How can an antibody grip a site where greasy helical side chains sit beside charged groups and a polar loop? It has to cover the nonpolar surface while offering partners to the polar atoms it buries. The target here is the FAD assembly factor SdhE from Kangiella, and the binder is an antibody Fv. Every structure and binding effect below comes from computation rather than measurement.

Target: MTDEQLKKLHWASRRGMLELDVVLIPYLEEEACQFDDAKSAEYATFLEQDDPDLYAWIMGYETPKPEFEGFVIAIKEFINKKIK

Starting design: VH: QVQLVQSGAEVKKPGASVKVSCKASGYTFLAYELSWVRQAPGQGIEWMGWIIPFFGSANYAQKVQGRVTMTTDRSTSTAYMDLRSLRSDDTAVYYCARLKRPFEVDPNSPDNIPVWGQGTTVTVSS VL: DVVMTQSPLSLPVTLGQPASISCRSSQSLLLKYGYNPLNWFQQRPGQSPRRLIYKGSNRDSGVPDRFSGSGSGTDFTLKISRVEAEDVGFYYCMQHSPNSVTFGGGTKVEIK

Predicted structure:
Amino acid sequence: MTDEQLKKLHWASRRGMLELDVVLIPYLEEEACQFDDAKSAEYATFLEQDDPDLYAWIMGYETPKPEFEGFVIAIKEFINKKIK
Amino acid sequence: QVQLVQSGAEVKKPGASVKVSCKASGYTFLAYELSWVRQAPGQGIEWMGWIIPFFGSANYAQKVQGRVTMTTDRSTSTAYMDLRSLRSDDTAVYYCARLKRPFEVDPNSPDNIPVWGQGTTVTVSS
Amino acid sequence: DVVMTQSPLSLPVTLGQPASISCRSSQSLLLKYGYNPLNWFQQRPGQSPRRLIYKGSNRDSGVPDRFSGSGSGTDFTLKISRVEAEDVGFYYCMQHSPNSVTFGGGTKVEIK
Repeated sequence: MTDEQLKKLHWASRRGMLELDVVLIPYLEEEACQFDDAKSAEYATFLEQDDPDLYAWIMGYETPKPEFEGFVIAIKEFINKKIK
Repeated sequence: QVQLVQSGAEVKKPGASVKVSCKASGYTFLAYELSWVRQAPGQGIEWMGWIIPFFGSANYAQKVQGRVTMTTDRSTSTAYMDLRSLRSDDTAVYYCARLKRPFEVDPNSPDNIPVWGQGTTVTVSS
Repeated sequence: DVVMTQSPLSLPVTLGQPASISCRSSQSLLLKYGYNPLNWFQQRPGQSPRRLIYKGSNRDSGVPDRFSGSGSGTDFTLKISRVEAEDVGFYYCMQHSPNSVTFGGGTKVEIK
């Protein structure tokens, strides 16, 4: 992806909600920054979802929309790697 | 084995504060939500709030909002519940309970079985 | 907050007979994608609670098949098909939504 696309994703990852910021910002910096152009566009659409939905999906309170299930699983796996 | 071990019984006067500890062992402390509940003599179970150690954030029941603080110490895998401005109707057995694993990727995992502490009796006498 | 109302509060039963406990929530518990975060706990005298049922109807490992849960949305039921002596104690429903946990008032099961 371009530097401009990465800056936009970085801005979108900063939610102002502690629980989402401590998850989404490191996930972008360490993993999602390496997505190809197609996956970066899909990830941008994921980041457009509302904070309550993102929170509920990542915390396992609700089943994510099918198109975002892959990102939610990857984020949960990322968090589990950070928890030691 | 998974355990939650709580601090001992407390006797307090109205207006005082109490801090109950809950030491976790046998599992990854950061991976789970930890709830505090209480049970007054002869009464049902009342939820007081939870803390998520990974975030360090807490969510409190409306009835105790403003009087309760929940914290953790990651280095000792210990959670604390501090209840202030005690009243006689705060007399109860207080429990910490591991009720949910956030970030679980396998929906069929048995790791989501609840675990309860042994309880801490707090008596507030006028 | 979600209010959970149990009935009956006291349930004397004869050994070997069925028992049924009702739990009603003040608002629907049915989550957007199709399950209810409704649990049933048993608390034997002098012991910590033990979960019997999760997600409305799923039995935990090691829970006898005489225990079953049913219902959806606002109305939930715990059934014991044949009450045994070790079933004496308190039973609580509990909801675990994204924002809170709420317990029902409890039902005391005792042998007549």

Numbering runs sequentially along each chain, without a standard antibody scheme. Each round makes one or more swaps in the current lead and is judged against it.

Q: What is the net effect on binding of light-chain Y35L?

A: A predicted gain. In CDR-L1, Tyr35 has no lasting hold on the target, whereas Leu35 rests against target Glu62. Light-chain Leu31 joins it there, and heavy-chain Lys100 gains a hydrogen bond to the target's Met59 backbone. A smaller side chain may let the loop settle closer. This becomes the current lead.

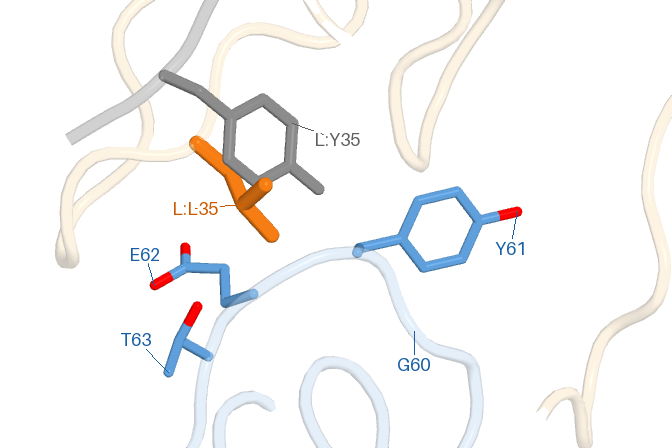
Light-chain Y35L beside target Tyr61, Glu62 and Thr63, with the old side chain gray, the new one orange and target residues blue. Throughout, dashed lines are the polar contacts of just the one model drawn; the text counts only contacts that most of the models share.

Q: Is heavy-chain F103M affinity-enhancing, affinity-reducing or affinity-neutral?

A: Strongly affinity-reducing, by prediction. Phe103 in CDR-H3 lies against target Val23, Ile58, Met59, Lys76 and Ile79, and its backbone hydrogen-bonds to Asn80. With methionine, no reliable binding pose emerges. A flexible chain probably fills this largely hydrophobic patch less well than a broad ring. The lead stands.

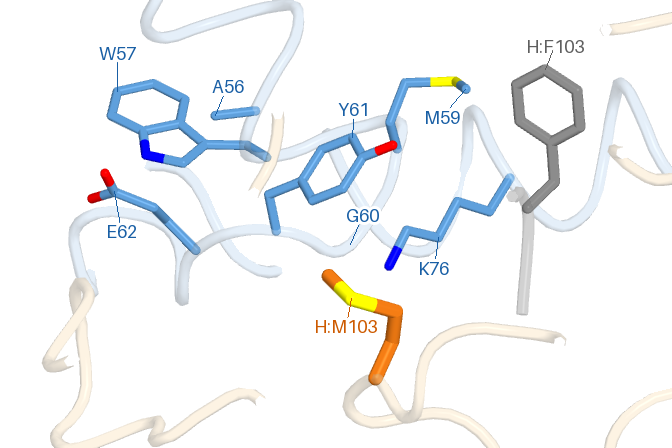
Heavy-chain F103M, overlaid on the earlier pose, near target Trp57, Met59 and Lys76.

Q: How would you describe the impact of heavy-chain F55N/V105L with light-chain L35P?

A: Very negative, most likely, and the model cannot place the variant convincingly. In the current lead, Phe55 of CDR-H2 covers target Glu19, Val22 and Met59, Val105 meets Lys76, and Leu35 meets Glu62. Losing the ring or constraining CDR-L1 with proline could each hurt, but their effects cannot be separated.

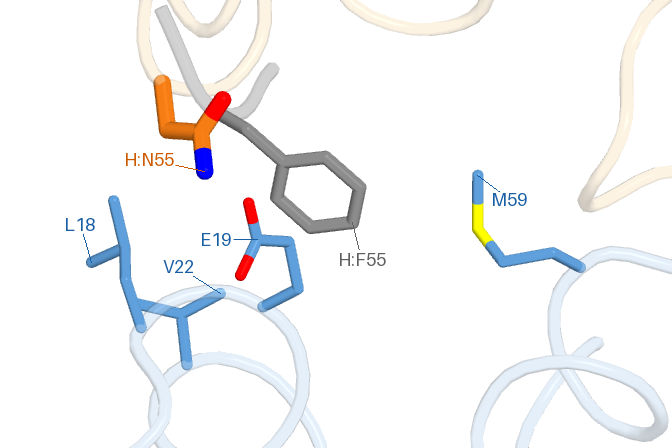
Heavy-chain F55N, overlaid on the earlier pose, near target Glu19, Val22 and Met59.

Q: If we make heavy-chain F103D with light-chain L35M/S97D, do we lose affinity?

A: Yes, predicted affinity falls sharply, with no dependable pose. Aspartate brings charge to the greasy patch that Phe103 fills, a plausible cause. However, Leu35 by target Glu62 and Ser97, which skims Tyr61, change too.

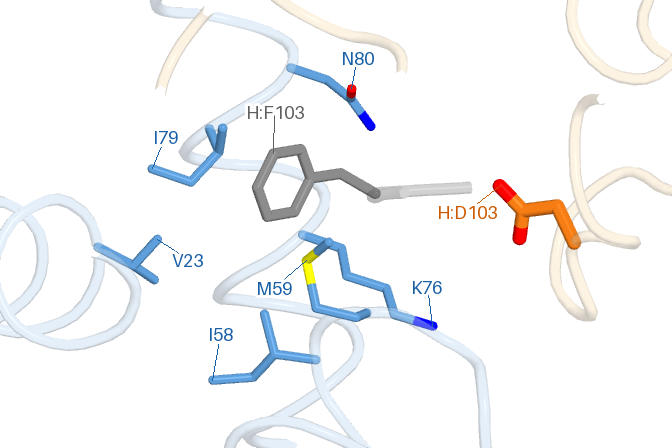
Heavy-chain F103D, overlaid on the earlier pose, among target Val23, Ile58, Met59 and Ile79.

Q: Is heavy-chain R101Q a gain or a loss for binding?

A: Seemingly a loss, as modelled. Arg101 in CDR-H3 only brushes target Asn80, and Gln101 makes no lasting contact. Light-chain Lys32 also loses its backbone hydrogen bond to target Glu62. These small changes do not clearly explain the drop.

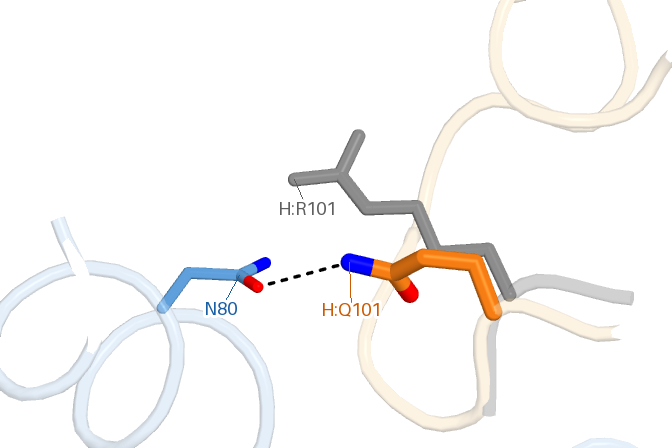
Heavy-chain R101Q beside target Asn80.

Q: What is the net effect of light-chain K32G/Y33N/P98G?

A: A predicted loss. Lys32 gives up a salt bridge with target Asp53, and Tyr33 its spread across Trp57, Glu62, Thr63 and Lys65. Both replacements instead make backbone hydrogen bonds to Thr63. Gly98 scarcely reaches target Tyr61, which Pro98 leaned on, and heavy-chain Lys100 releases target Met59 and Tyr61. The new bonds seem poor payment for the lost charge and surface.

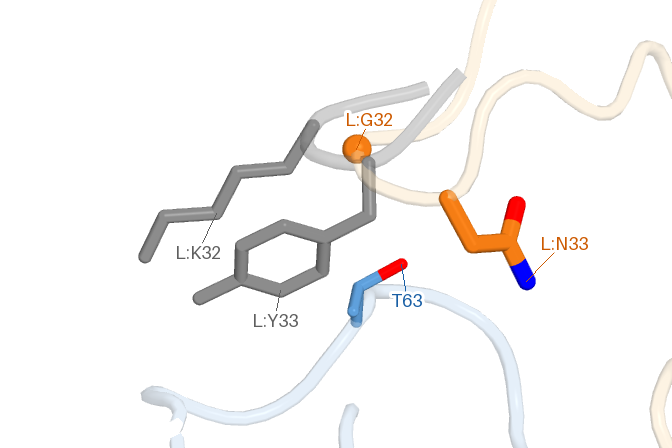
Light-chain Y33N/K32G near target Thr63, with the old binder overlaid on the new pose.

Q: How would you categorise heavy-chain F55Y with light-chain L31T/Y33F?

A: Strongly affinity-reducing in the model, which finds no trustworthy pose. Tyr55 adds a hydroxyl near target Val22 and Met59, Thr31 shortens a side chain that touched Tyr61 and Glu62, and Phe33 removes a hydroxyl from the ring by Trp57. No single swap can be blamed.

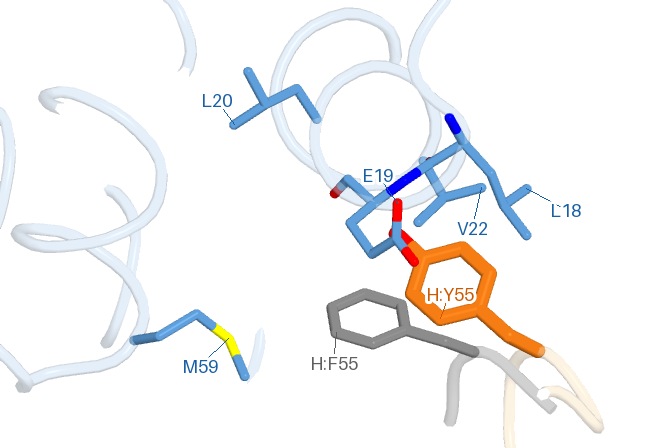
Heavy-chain F55Y, overlaid on the earlier pose, near target Glu19, Val22 and Met59.

Q: How would you describe the impact of heavy-chain P102V/F103L with light-chain K32S?

A: Negative, the prediction suggests. Leu103 keeps target Ile58, Ile79 and the Asn80 bond but misses Val23, Met59 and Lys76. Val102 leaves Met59, where proline sat, and Ser32 trades the Asp53 salt bridge for hydrogen bonds to Thr63. Thinner hydrophobic coverage and the missing charge may both matter.

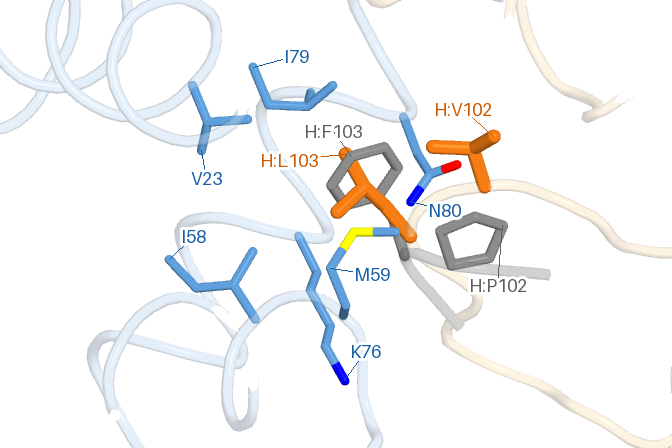
Heavy-chain F103L/P102V among target Val23, Ile58, Met59, Ile79 and Asn80.

Q: If we make heavy-chain I52F/F103M with light-chain L35N, do we lose affinity?

A: Yes, computed affinity falls steeply. Phe52 meets target Met59 more fully than isoleucine did, and Asn35 adds hydrogen bonds to Tyr61 and Glu62. Yet Met103 lets go of target Val23 and Ile58. Since F103M is so costly alone, it is the chief suspect.

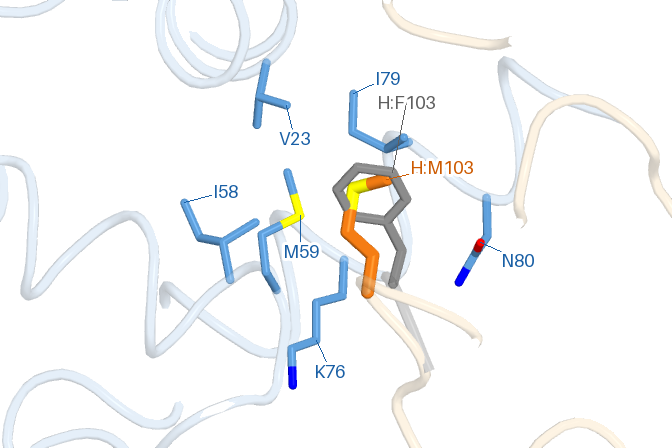
Heavy-chain F103M among target Val23, Ile58, Met59 and Ile79.

Q: Is heavy-chain P102V/N108S with light-chain Y33F a gain or a loss?

A: A gain, by prediction. Val102 keeps proline's contact with target Met59, position 108 stays off the target, and Phe33 touches just Thr63 and Lys65. Heavy-chain Arg101 now hydrogen-bonds to target Asn80, but several other contacts fade, so the gain has no clear structural explanation. All three swaps enter the current lead.

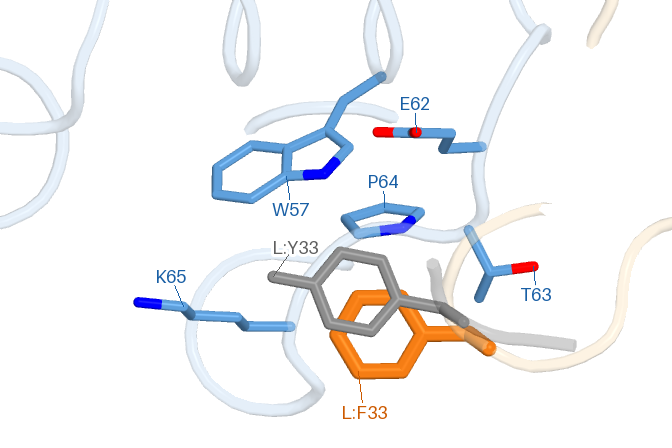
Light-chain Y33F near target Trp57, Glu62, Thr63 and Lys65.

Q: What is the net effect of light-chain L35N?

A: No net effect is predicted. Leucine's contact with target Glu62 gives way to a hydrogen bond with Thr63. Heavy-chain Glu33 and Ser57 gain bonds to target Tyr61 and Glu19, while heavy-chain Thr28 and Phe54 lose Ile83 and Val22. The exchanges appear to cancel, and Leu35 stays.

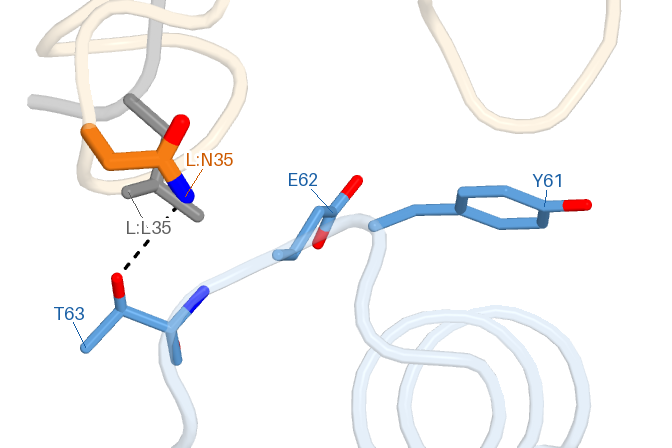
Light-chain L35N beside target Tyr61, Glu62 and Thr63.

Q: How would you categorise heavy-chain I52R/K100L with light-chain P98V?

A: Affinity-reducing, as computed. Arg52 gains hydrogen bonds to target Tyr55 and Tyr61, and Val98 adds Tyr55 to proline's Tyr61 contact. Leu100, however, cannot make lysine's bond to the target's Met59 backbone and hardly reaches Tyr61. That loss, or the cost of burying arginine, may outweigh the additions.

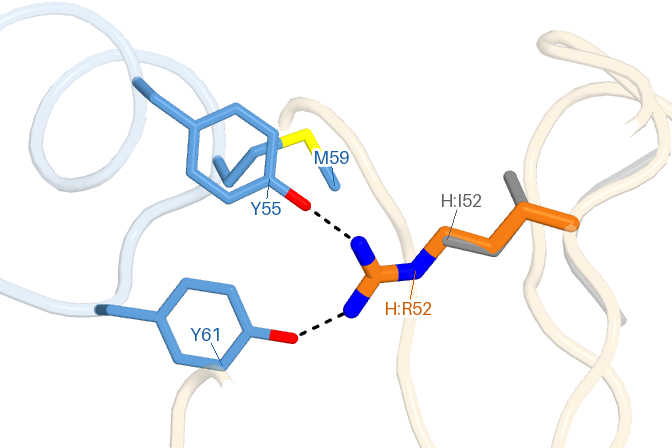
Heavy-chain I52R beside target Tyr55, Met59 and Tyr61.

Q: How would you describe the impact of heavy-chain R101Q on the current lead?

A: Negligible, most likely. Arginine's hydrogen bond to target Asn80 dwindles to a light touch, while heavy-chain Phe103 regains target Met59. The same swap was predicted to hurt earlier, so its effect seems to depend on its surroundings. Arg101 stays.

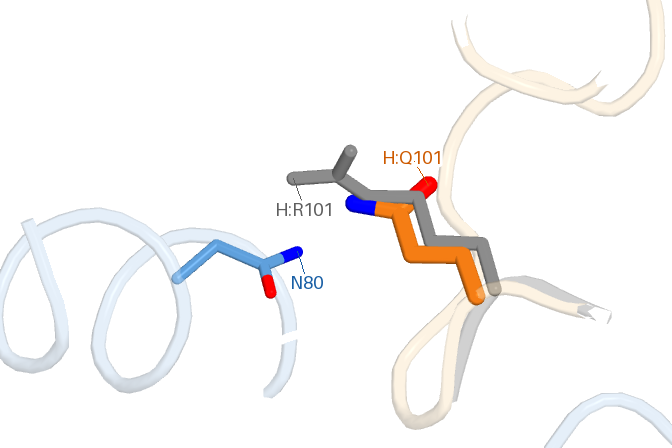
Heavy-chain R101Q next to target Asn80.

Q: If we make heavy-chain E33F/F55Y with light-chain S97L, do we lose affinity?

A: Yes, predicted affinity plunges, and no credible pose remains. Glu33 and Ser97 both graze target Tyr61, so bulkier replacements may crowd it. Tyr55 again brings a hydroxyl toward target Val22 and Met59, though here too its share is unknown.

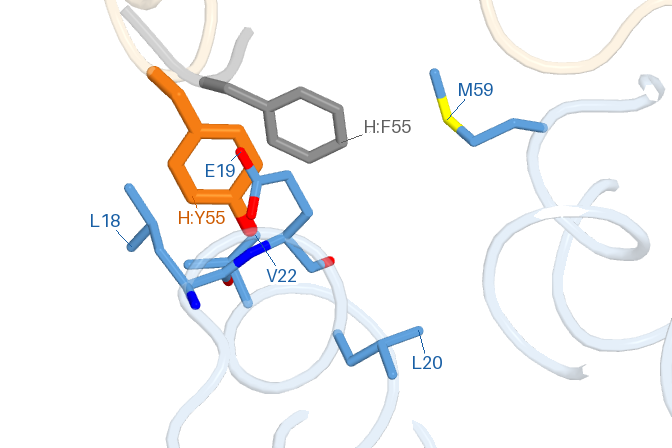
Heavy-chain F55Y, overlaid on the earlier pose, beside target Leu18, Glu19, Val22 and Met59.

Q: Is heavy-chain F54K with light-chain F33L/L35D a gain or a loss?

A: A large loss, in the model. Phe54 covers target Val22, Ile79 and Ile83, whereas Lys54 only grazes Ile83. Leu33 reaches more of the target than Phe33 did, and Asp35 hydrogen-bonds to Thr63 but sets an acid against Glu62. Uncovered hydrophobic surface and charge repulsion are both plausible costs.

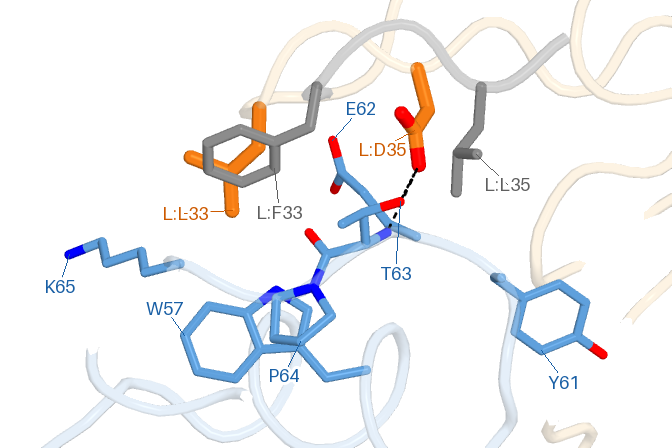
Light-chain F33L/L35D near target Trp57, Glu62, Thr63 and Lys65.

Q: What is the net effect of heavy-chain S57Y?

A: Essentially none is expected. Ser57 in CDR-H2 skims target Glu19, while Tyr57 hydrogen-bonds to it and leans on Leu18. Contacts at this edge may merely repay the cost of displacing water. The swap is not kept.

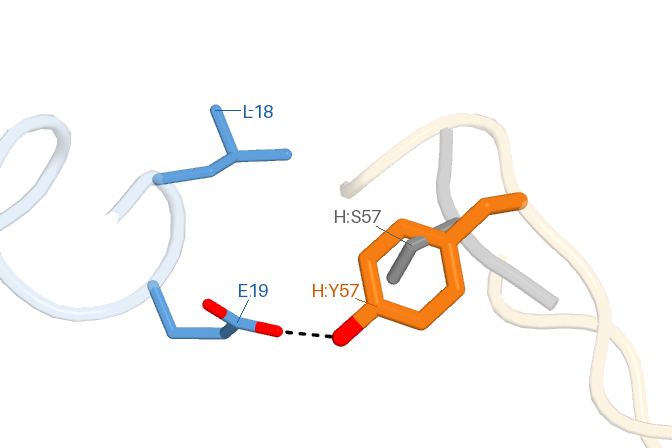
Heavy-chain S57Y beside target Leu18 and Glu19.

Q: How would you categorise heavy-chain R101Q with light-chain L31G/L35N?

A: Affinity-enhancing, by prediction. Gln101 keeps the bond to target Asn80, and Gly31 removes a side chain that made little contact. Asn35 goes beyond leucine's simple touch on target Glu62, hydrogen-bonding to the Tyr61 backbone and, through its own backbone, to Glu62. R101Q and L35N were each neutral on this lead, so glycine may let the loop seat differently, although it is never tested alone. This becomes the current lead.

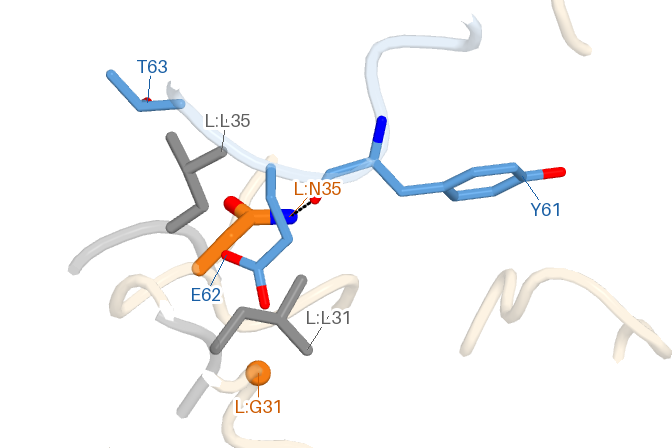
Light-chain L35N/L31G beside target Tyr61, Glu62 and Thr63.

Q: How would you describe the impact of heavy-chain Q101R with light-chain F33S/G34P?

A: Negative, most likely. Arg101 preserves the bond to target Asn80, but Ser33 exchanges the ring's contacts with Asp53, Trp57, Glu62 and Lys65 for Thr63 alone. Pro34, lacking a backbone NH, loses glycine's bond to target Glu62, and light-chain Asn35 loses its bonds too. The damage probably lies in CDR-L1, and the lead stands.

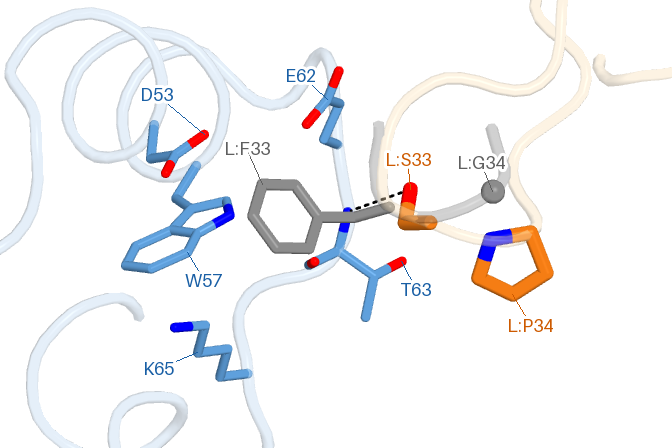
Light-chain F33S/G34P near target Asp53, Trp57, Glu62, Thr63 and Lys65.

The best design comes from round 17 and carries heavy-chain R101Q/P102V/N108S and light-chain L31G/Y33F/Y35N. It is predicted to bind far better than the start, with a confidently modelled interface.

Final design: VH: QVQLVQSGAEVKKPGASVKVSCKASGYTFLAYELSWVRQAPGQGIEWMGWIIPFFGSANYAQKVQGRVTMTTDRSTSTAYMDLRSLRSDDTAVYYCARLKQVFEVDPSSPDNIPVWGQGTTVTVSS VL: DVVMTQSPLSLPVTLGQPASISCRSSQSLLGKFGNNPLNWFQQRPGQSPRRLIYKGSNRDSGVPDRFSGSGSGTDFTLKISRVEAEDVGFYYCMQHSPNSVTFGGGTKVEIK

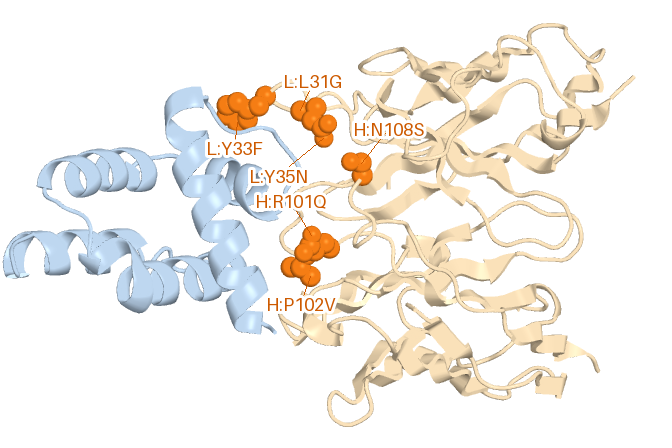
The whole final complex, with the target pale blue, the binder pale orange and side chains that differ from the start as orange spheres.

On the target's helices, the predictions favor phenylalanine at heavy-chain 103, against Val23, Ile58, Met59, Ile79 and Ile83. They also favor keeping heavy-chain Phe54 and Phe55 around target Val22, though these were changed only in combination. Heavy-chain Lys100 supplies a donor to the target's Met59 backbone, and either glutamine or arginine at 101 can reach Asn80.

Along the target's loop, they favor light-chain Lys32 opposite Asp53, a ring at 33 over Trp57 and Lys65, Gly34 bonding to Glu62, Asn35 together with Gly31, and Pro98 against Tyr61. They disfavor variants that shrink or charge the hydrophobic anchors, put proline at light-chain 34 or 35, or place an acid beside target Glu62. Extra hydrogen bonds at the rim do not by themselves bring a predicted gain.